Shaping a nanobody against a bacterial endoribonuclease

A phenylalanine stands out from a helix of the target, an endoribonuclease from Gammaproteobacteria, offering an aromatic ring among leucines, amides and charged side chains. We follow a nanobody (VHH) through mutations at this site. All structures and outcomes here are computed predictions, and none comes from an experiment.

Target sequence: MSSHLVMQNIEALTSPGGHYSHVVTANNMSFISGLLPLDKNGVPLTDKPIEFQINQVLENLNACLIGIKAQKTDIAQVKMYITDINEWPVVNELYAKWIGEHKPARLVAGVKELHFGSKIEIEAMVIKEQTL

Starting nanobody: EVQLVESGGGLVQPGGSLRLSCAASGFEFDAYFMSWVRQAPGKGLEWVATIIFTGSYTDYVDSVKGRFTISRDNAKKSLYLQMNSLRAEDTAVYYCAKGEYSPDQFDSRGQGTLVTVSS

Predicted complex (target, then binder):
């Protein structure tokens, strides 16, 4: 195991279904894998409207923040991938209410498809204040 | 620890109304979508309604659309279900649930409140 990379899975999330970790941390920087609208038992909400899918993805992101002892204000970058760019206004509204006044670097891209037929996937980079 | 406490159940005649409440504590209530699920006598759990964390979007099982309204008050950490035009088939124990769209496995739910609809 590399001493400069800490690979961590988050207990509150379903176990990774593939060859990845939920979070990889180097020093005070954490890279959060793409989060899909899967509940804690791995059941996808992909038959639900976008509003519920983004809520599930944001709950999963919150679980990662808790697991690495970070705050929403430690999010440095958010990348959002959506399968229908016309749904961006509702995604943006709900994301803005979730993130509040914090404005991290952001990407939004329309993609052809996401795993399980998901409408949205979010990845994030977190930087915590370095202590000691 | 997560605590959910349902109230407002009771005996009501067909066509009547009840308002269920759920008091939540022990978690960041305004970060989670919330659901009502029910269990009729001798039956499995049935999803009834879900509301997103802001309260602005809701979804219902077809059998209650137009009759039931889910709502939330994030300042009071409370979830509600307004049930109108009640029918005998609505008789069940009603539970509120945190972050669950699938009732097969519940991370957290309350003890439930009984609704009986009969003449």
């Amino acid at each position: 195991m590399s001493s400069h990379l800490v690979m961590q899975n988050i207990e509150a999330l379903t176990s990774p279904g593939g060859h990845y970790s939920h979070v990889v941390t180097a020093n005070n920087m954490s890279f959060i894998s793409g989060l899909l609208p899967l509940d804690k038992n791995g059941v996808p909400l992909t038959d639900k409207p976008i509003e519920f899918q983004i809520n599930q993805v944001l709950e999963n992101l919150n679980a990662c923040l808790i697991g690495i002892k970070a705050q929403k204000t430690d999010i440095a970058q958010v990348k959002m991938y959506i399968t229908d760019i016309n749904e961006w206004p509702v995604v943006n509204e709900l994301y803005a209410k979730w993130i509040g006044e914090h404005k991290p670097a952001r990407l939004v891209a329309g993609v052809k498809e996401l795993h399980f037929g998901s409408k949205i996937e979010i990845e994030a980079m977190v930087i915590k204040e370095q202590t000691l | 620890e997560v605590q959910l406490v349902e109230s407002g159940g009771g005996l009501v005649q067909p066509g009547g109304s009840l308002r269920l409440s759920c008091a939540a504590s022990g978690f960041e209530f305004d970060a989670y979508f919330m659901s009502w699920v029910r269990q009729a006598p001798g039956k499995g759990l049935e999803w009834v309604a879900t509301i997103i964390f802001t309260g602005s979007y809701t979804d219902y099982v077809d059998s209650v659309k137009g009759r039931f309204t889910i709502s939330r008050d994030n300042a009071k950490k409370s979830l509600y279900l307004q049930m109108n035009s009640l029918r005998a088939e609505d008789t069940a124990v009603y539970y509120c649930a945190k972050g669950e769209y699938s009732p097969d496995q519940f991370d957290s739910r309350g003890q439930g409140t009984l609704v009986t609809v009969s003449s």

Numbering runs sequentially along each chain, not by an antibody scheme. The phenylalanine is target F52, initially surrounded by binder T50, I52 and D59 in CDR2 and Y101 in CDR3. In CDR1, binder F33 lies against target L45, N55, Q56 and E59. Each mutant is made from and compared with the baseline, the best design so far.

The first mutant combines I52S in CDR2 with Y101Q in CDR3 and is predicted to diminish binding sharply. Binder I52 rests on target E51, F52, N55 and L94, and binder Y101 on target L45, K48 and F52. The polar replacements probably cover this largely nonpolar patch poorly, although the mutant cannot be placed reliably and neither mutation is isolated. The starting design remains the baseline.

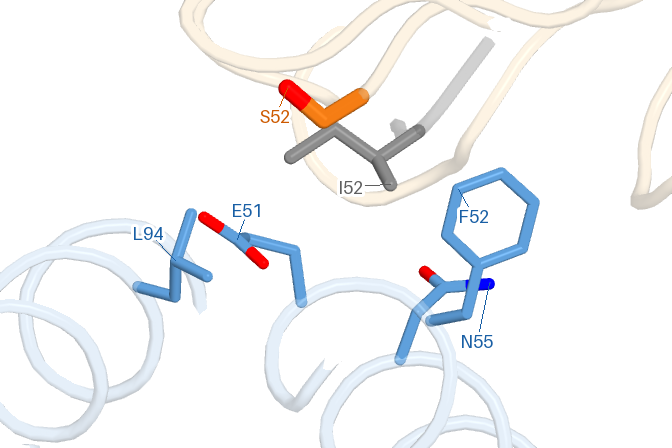
Binder I52S near target E51, F52, N55 and L94, with the old side chain gray, the new one orange and target residues blue. Dashes in these pictures mark polar contacts in a single prediction; only those that persist from model to model count as bonds in the text.

T50Y in CDR2 with Q105H in CDR3 is also predicted to diminish binding greatly. Binder T50 touches target F52, while binder Q105 hydrogen-bonds to target N41. Tyrosine may crowd the ring, or histidine may miss the hydrogen bond, but there is no dependable structure to decide between them.

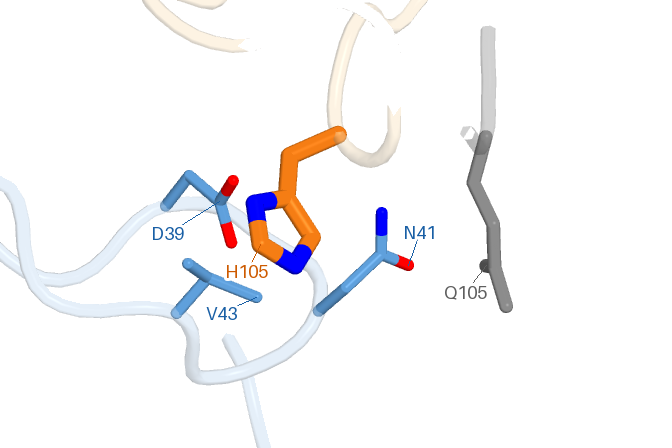
Binder Q105H, overlaid on the earlier pose, near target D39, N41 and V43.

A single CDR2 mutation, S56K, is predicted to boost binding. The serine only grazes target L94, whereas lysine lies along target E93 and forms a salt bridge with it. Its length and positive charge seem to recruit a carboxylate beyond serine's reach. This mutant becomes the baseline.

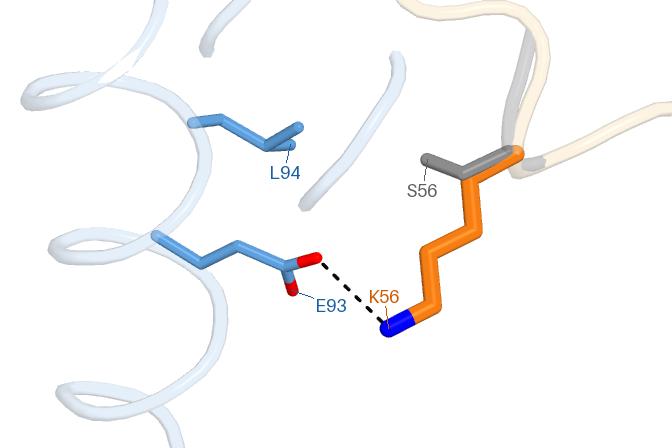
Binder S56K beside target E93 and L94.

At the same position, K56Y is predicted to diminish binding severely. Tyrosine has no positive charge to pair with target E93, and the nanobody no longer has a well-defined placement. Since the starting serine allows one without a salt bridge, the ring's bulk may also matter. K56 stays.

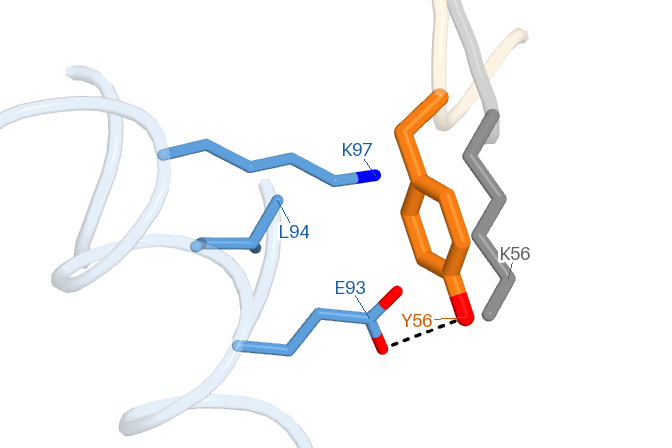
Binder K56Y with target E93, L94 and K97.

Pairing Y32H in CDR1 with D59V in CDR2 is predicted to diminish binding steeply. In the baseline, binder Y32 leans on target E59 and binder D59 on target F52. Valine might look a natural partner for phenylalanine, yet no convincing complex emerges, and either mutation could be responsible.

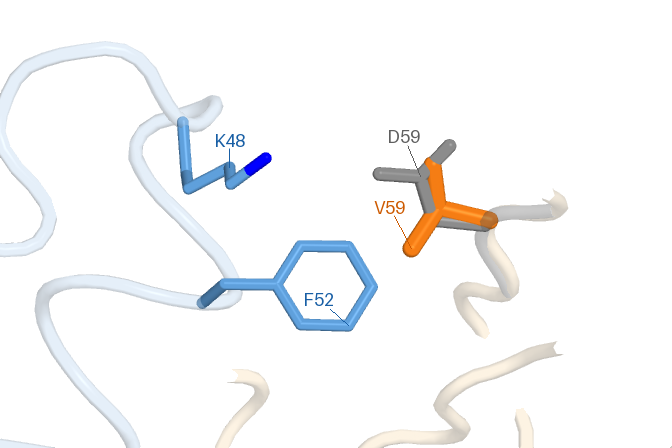
Binder D59V, overlaid on the earlier pose, near target K48 and F52.

The next mutant carries E28K in CDR1 with Y101F and F106L in CDR3, and is predicted to diminish binding greatly. Binder E28 forms a salt bridge with target K72, so reversing its charge plausibly brings repulsion. Binder Y101 loses its hydroxyl near target L45, K48 and F52, while binder F106 has no lasting target contact to lose. The mutant's own contacts are uncertain.

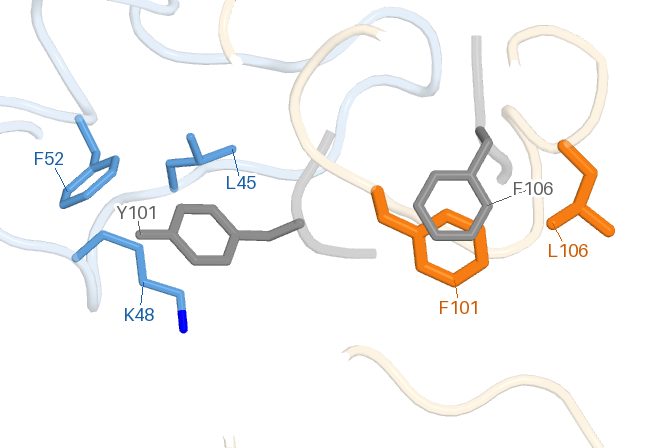
Binder Y101F and F106L, overlaid on the earlier pose, with target L45, K48 and F52.

Together, I52T and K56S in CDR2 and Q105N in CDR3 are predicted to diminish binding heavily. Each shortens a side chain that meets the target: isoleucine at target F52 and L94, lysine at target E93, and glutamine at target N41. No trustworthy arrangement results. K56S undoes the earlier gain and probably explains part of the loss.

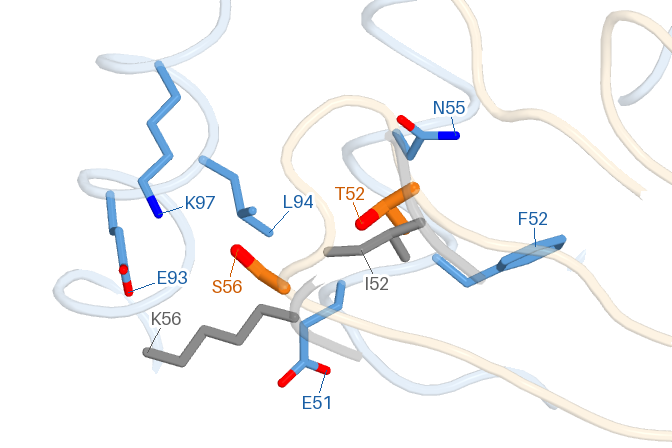
Binder I52T and K56S among target E51, F52, N55, E93, L94 and K97.

E28A, Y57F and S102D, one in each CDR, are predicted to diminish binding sharply. Alanine cannot keep the salt bridge to target K72. Binder Y57, lying against target E51, F52 and V90, loses its hydroxyl, and binder position 102 gains a negative charge near target D39. All are plausible costs, but the mutant's placement is too uncertain to confirm them.

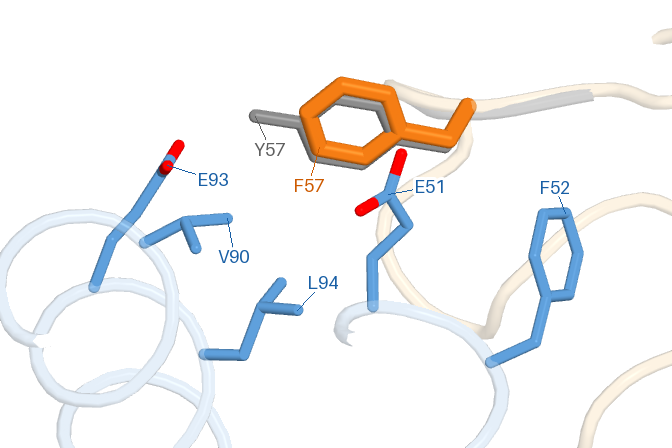
Binder Y57F, overlaid on the earlier pose, with target E51, F52, V90, E93 and L94.

On its own, Y32E in CDR1 is predicted to diminish binding drastically. The tyrosine rests against target E59, so glutamate would set one carboxylate beside another while removing the ring's packing surface. This is an inference, since no reliable complex is obtained. The earlier mutant containing Y32H also fares badly, consistent with a preference for tyrosine.

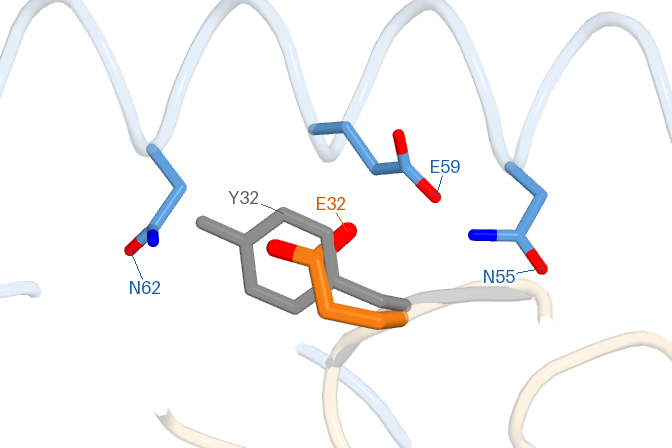
Binder Y32E, overlaid on the earlier pose, near target N55, E59 and N62.

F33W in CDR1 with Y101F in CDR3 is predicted to diminish binding by a wide margin. Tryptophan still touches target L45 and N55, keeps the backbone hydrogen bond to target E59 and gains a hydrogen bond to target Q56. Binder Y57 also reaches target L94. Binder F101, however, no longer holds against target L45, K48 and F52. The larger ring at 33 may displace it, or the missing hydroxyl may matter.

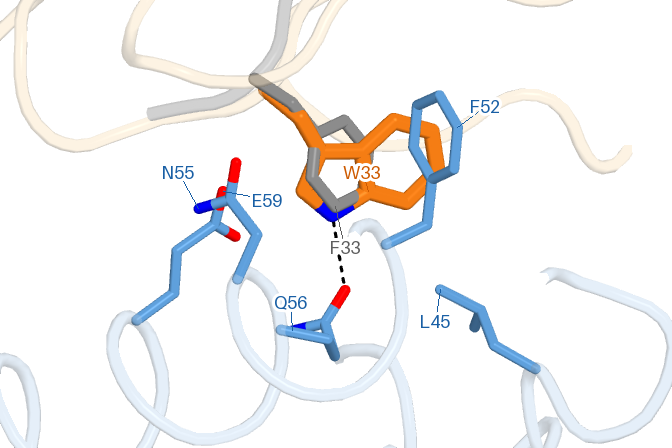
Binder F33W with target L45, F52, N55, Q56 and E59.

Another CDR1 mutation, A31R, is predicted to diminish binding greatly. Alanine just brushes target N55 and E59. Arginine could in principle pair with that glutamate, but the mutant finds no clear seat. It may be too large here, or be repelled by nearby target K72.

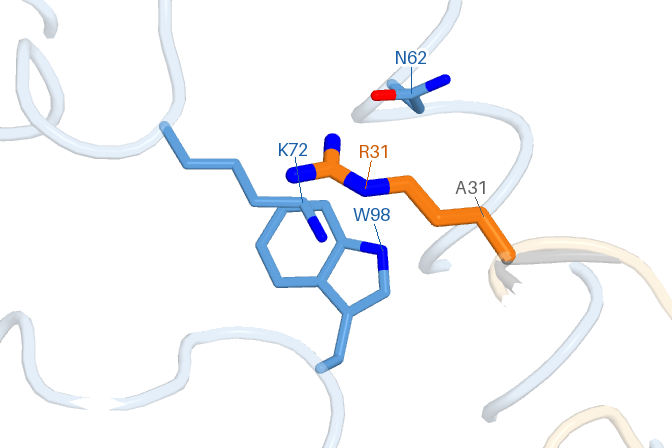
Binder A31R, overlaid on the earlier pose, near target N62, K72 and W98.

The combination of E28D, I52T and Q105Y, spanning the three CDRs, is predicted to diminish binding strongly. The shorter aspartate loses the salt bridge to target K72, and threonine keeps target F52 but loses target L94. Tyrosine lies against target K40 and N41, without glutamine's hydrogen bond. Reach appears to matter even when charge or branching is conserved, though the effects cannot be separated.

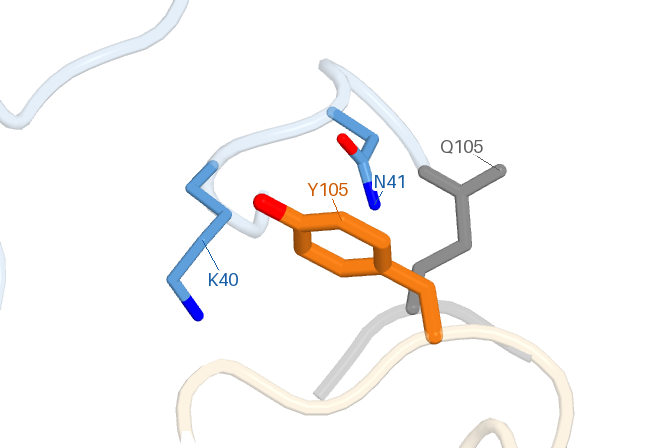
Binder Q105Y beside target K40 and N41.

With E100M in CDR3, predicted binding is essentially unchanged. In the baseline the glutamate only skims target K40, while methionine settles against target D39. The negative charge seems dispensable, but the new contact brings no clear benefit. The baseline still carries only S56K.

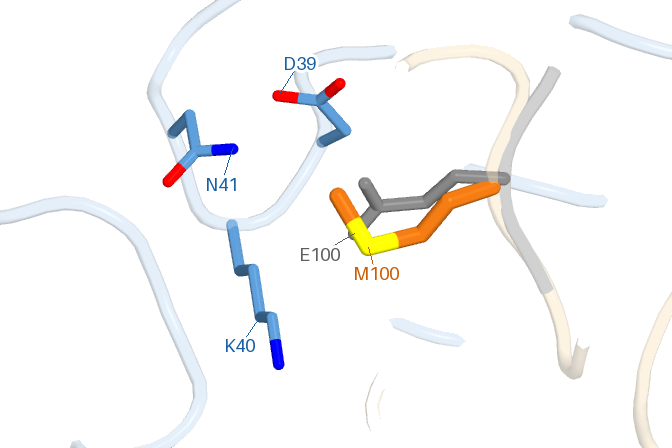
Binder E100M with target D39, K40 and N41.

F33G in CDR1 with E100V in CDR3 is predicted to boost binding greatly. Glycine gives up the ring's packing against target L45, N55, Q56 and E59 but keeps the backbone hydrogen bond to E59. Valine now lightly touches those same residues and target F52, suggesting that removing the ring makes room for CDR3.

CDR2 adjusts too: binder I52 gains target N55, binder F53 gains target L58, and binder Y57 trades target V90 for L94. The benefit may come from this wider reseating, and neither mutation can take sole credit. Both enter the baseline.

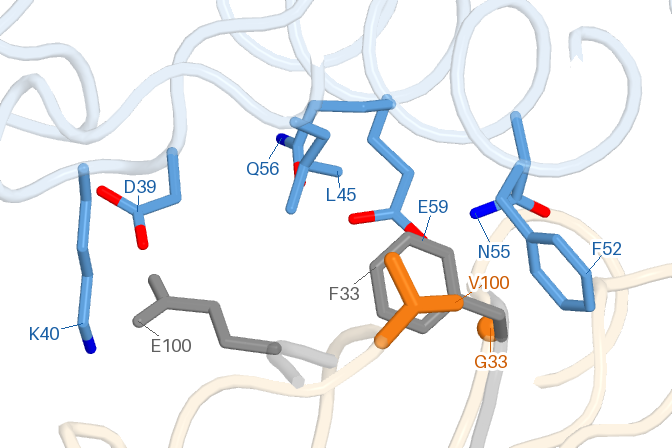
Binder F33G and E100V with target D39, K40, L45, F52, N55, Q56 and E59.

S102I in CDR3 leaves predicted binding about level. Serine makes glancing contact with target D39 and N41, and isoleucine with D39 alone. This polar loop apparently offers little for a hydrophobic side chain to cover, and the serine is retained.

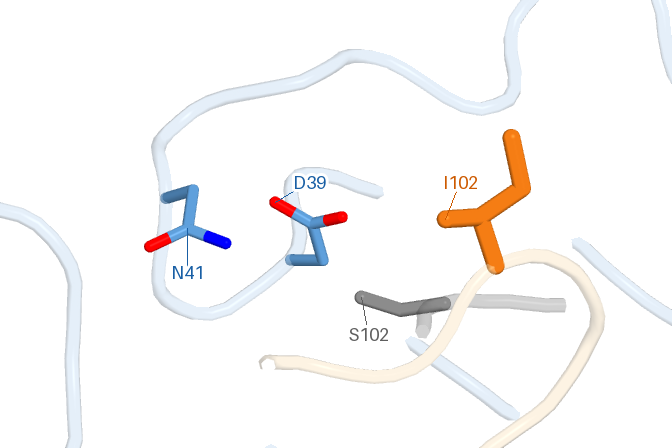
Binder S102I near target D39 and N41.

One residue earlier, Y101V is predicted to diminish binding. Valine loses the tyrosine's contacts with target L45, K48 and F52, probably because it is too short. Elsewhere, binder D59 forms a salt bridge with target K48, binder V100 meets target L45 and binder D107 meets target K40, but these appear not to compensate. Y101 stays.

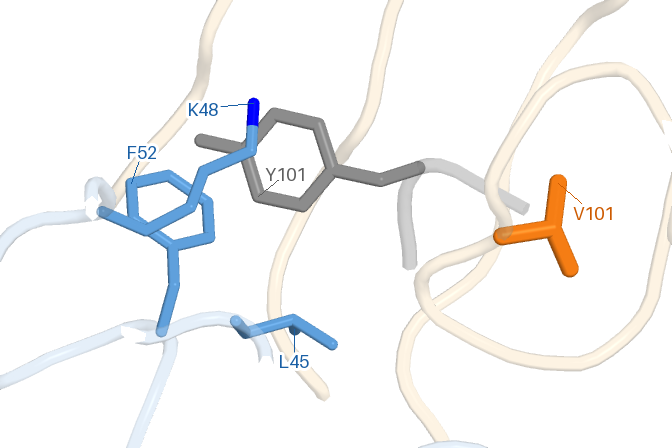
Binder Y101V with target L45, K48 and F52.

A31N in CDR1, joined by V100I and Q105D in CDR3, is predicted to boost binding. Where alanine scarcely reaches target E59 and N62, asparagine sits against N62, with a backbone hydrogen bond to it and another hydrogen bond to target K72. Isoleucine turns valine's light touch into packing against target L45, F52 and N55. Aspartate only grazes target K40 and N41, whereas glutamine rested on K40. The contacts point to positions 31 and 100 without proving either, and all three mutations are carried forward.

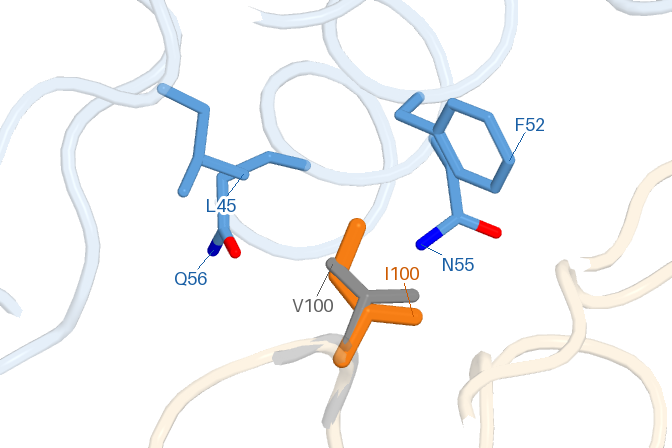
Binder V100I among target L45, F52, N55 and Q56.

Within CDR2, F53T, T58D and D59S together are predicted to diminish binding severely. Binder F53 nestles among target L58, L94, K97 and W98, with a backbone hydrogen bond to target N55. Binder D59 lies on target F52, which binder T58 only brushes. Threonine is probably too small to replace the ring, but the mutant has no dependable placement and the other mutations may contribute. The baseline stands.

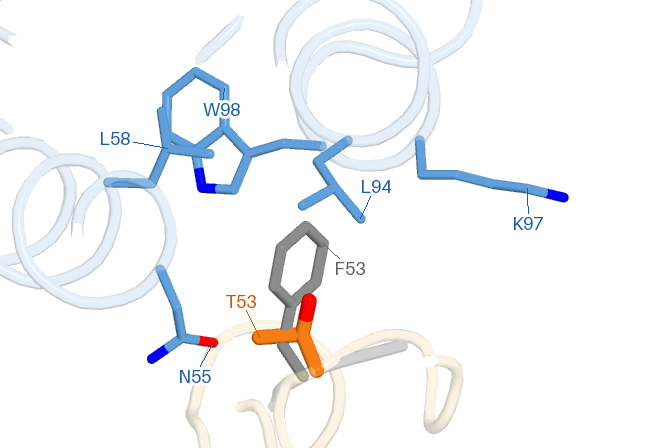
Binder F53T, overlaid on the earlier pose, with target N55, L58, L94, K97 and W98.

The best design overall carries A31N, F33G, S56K, E100I (by way of valine) and Q105D. Together these are predicted to boost binding greatly over the start, and the interface is modelled with confidence.

Final nanobody: EVQLVESGGGLVQPGGSLRLSCAASGFEFDNYGMSWVRQAPGKGLEWVATIIFTGKYTDYVDSVKGRFTISRDNAKKSLYLQMNSLRAEDTAVYYCAKGIYSPDDFDSRGQGTLVTVSS

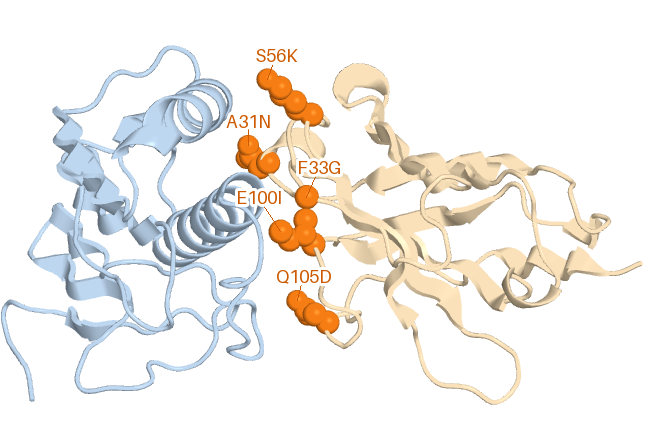
The whole final complex, with the target pale blue, the binder pale orange and side chains that differ from the start as orange spheres.

What the predictions favor is hydrophobic and aromatic cover around target F52. Binder I52 and Y57 link that ring to target L94, binder I100 and Y101 link it to target L45, and binder T50 and D59 complete its surroundings. Binder F53 supplies an aromatic side chain to the neighboring patch of target L58, L94, K97 and W98. Glycine at binder position 33 is favored in company with a branched aliphatic residue at 100.

Around this center, the predictions favor polar partners of suitable length: lysine at binder 56 for target E93, asparagine at binder 31 for target N62 and K72, and serine at binder 102, which hydrogen-bonds to target D39 in the final design but seems replaceable. They also favor keeping binder Y32 against target E59, along with the backbone hydrogen bonds to target N55, E59 and N62.

In the binder, the clearest things to avoid are arginine at 31, glutamate at 32, tyrosine at 56 and valine at 101. Smaller polar residues at 52 or 53 and replacements of E28 also look unfavorable, although that evidence comes only from mutants with several changes.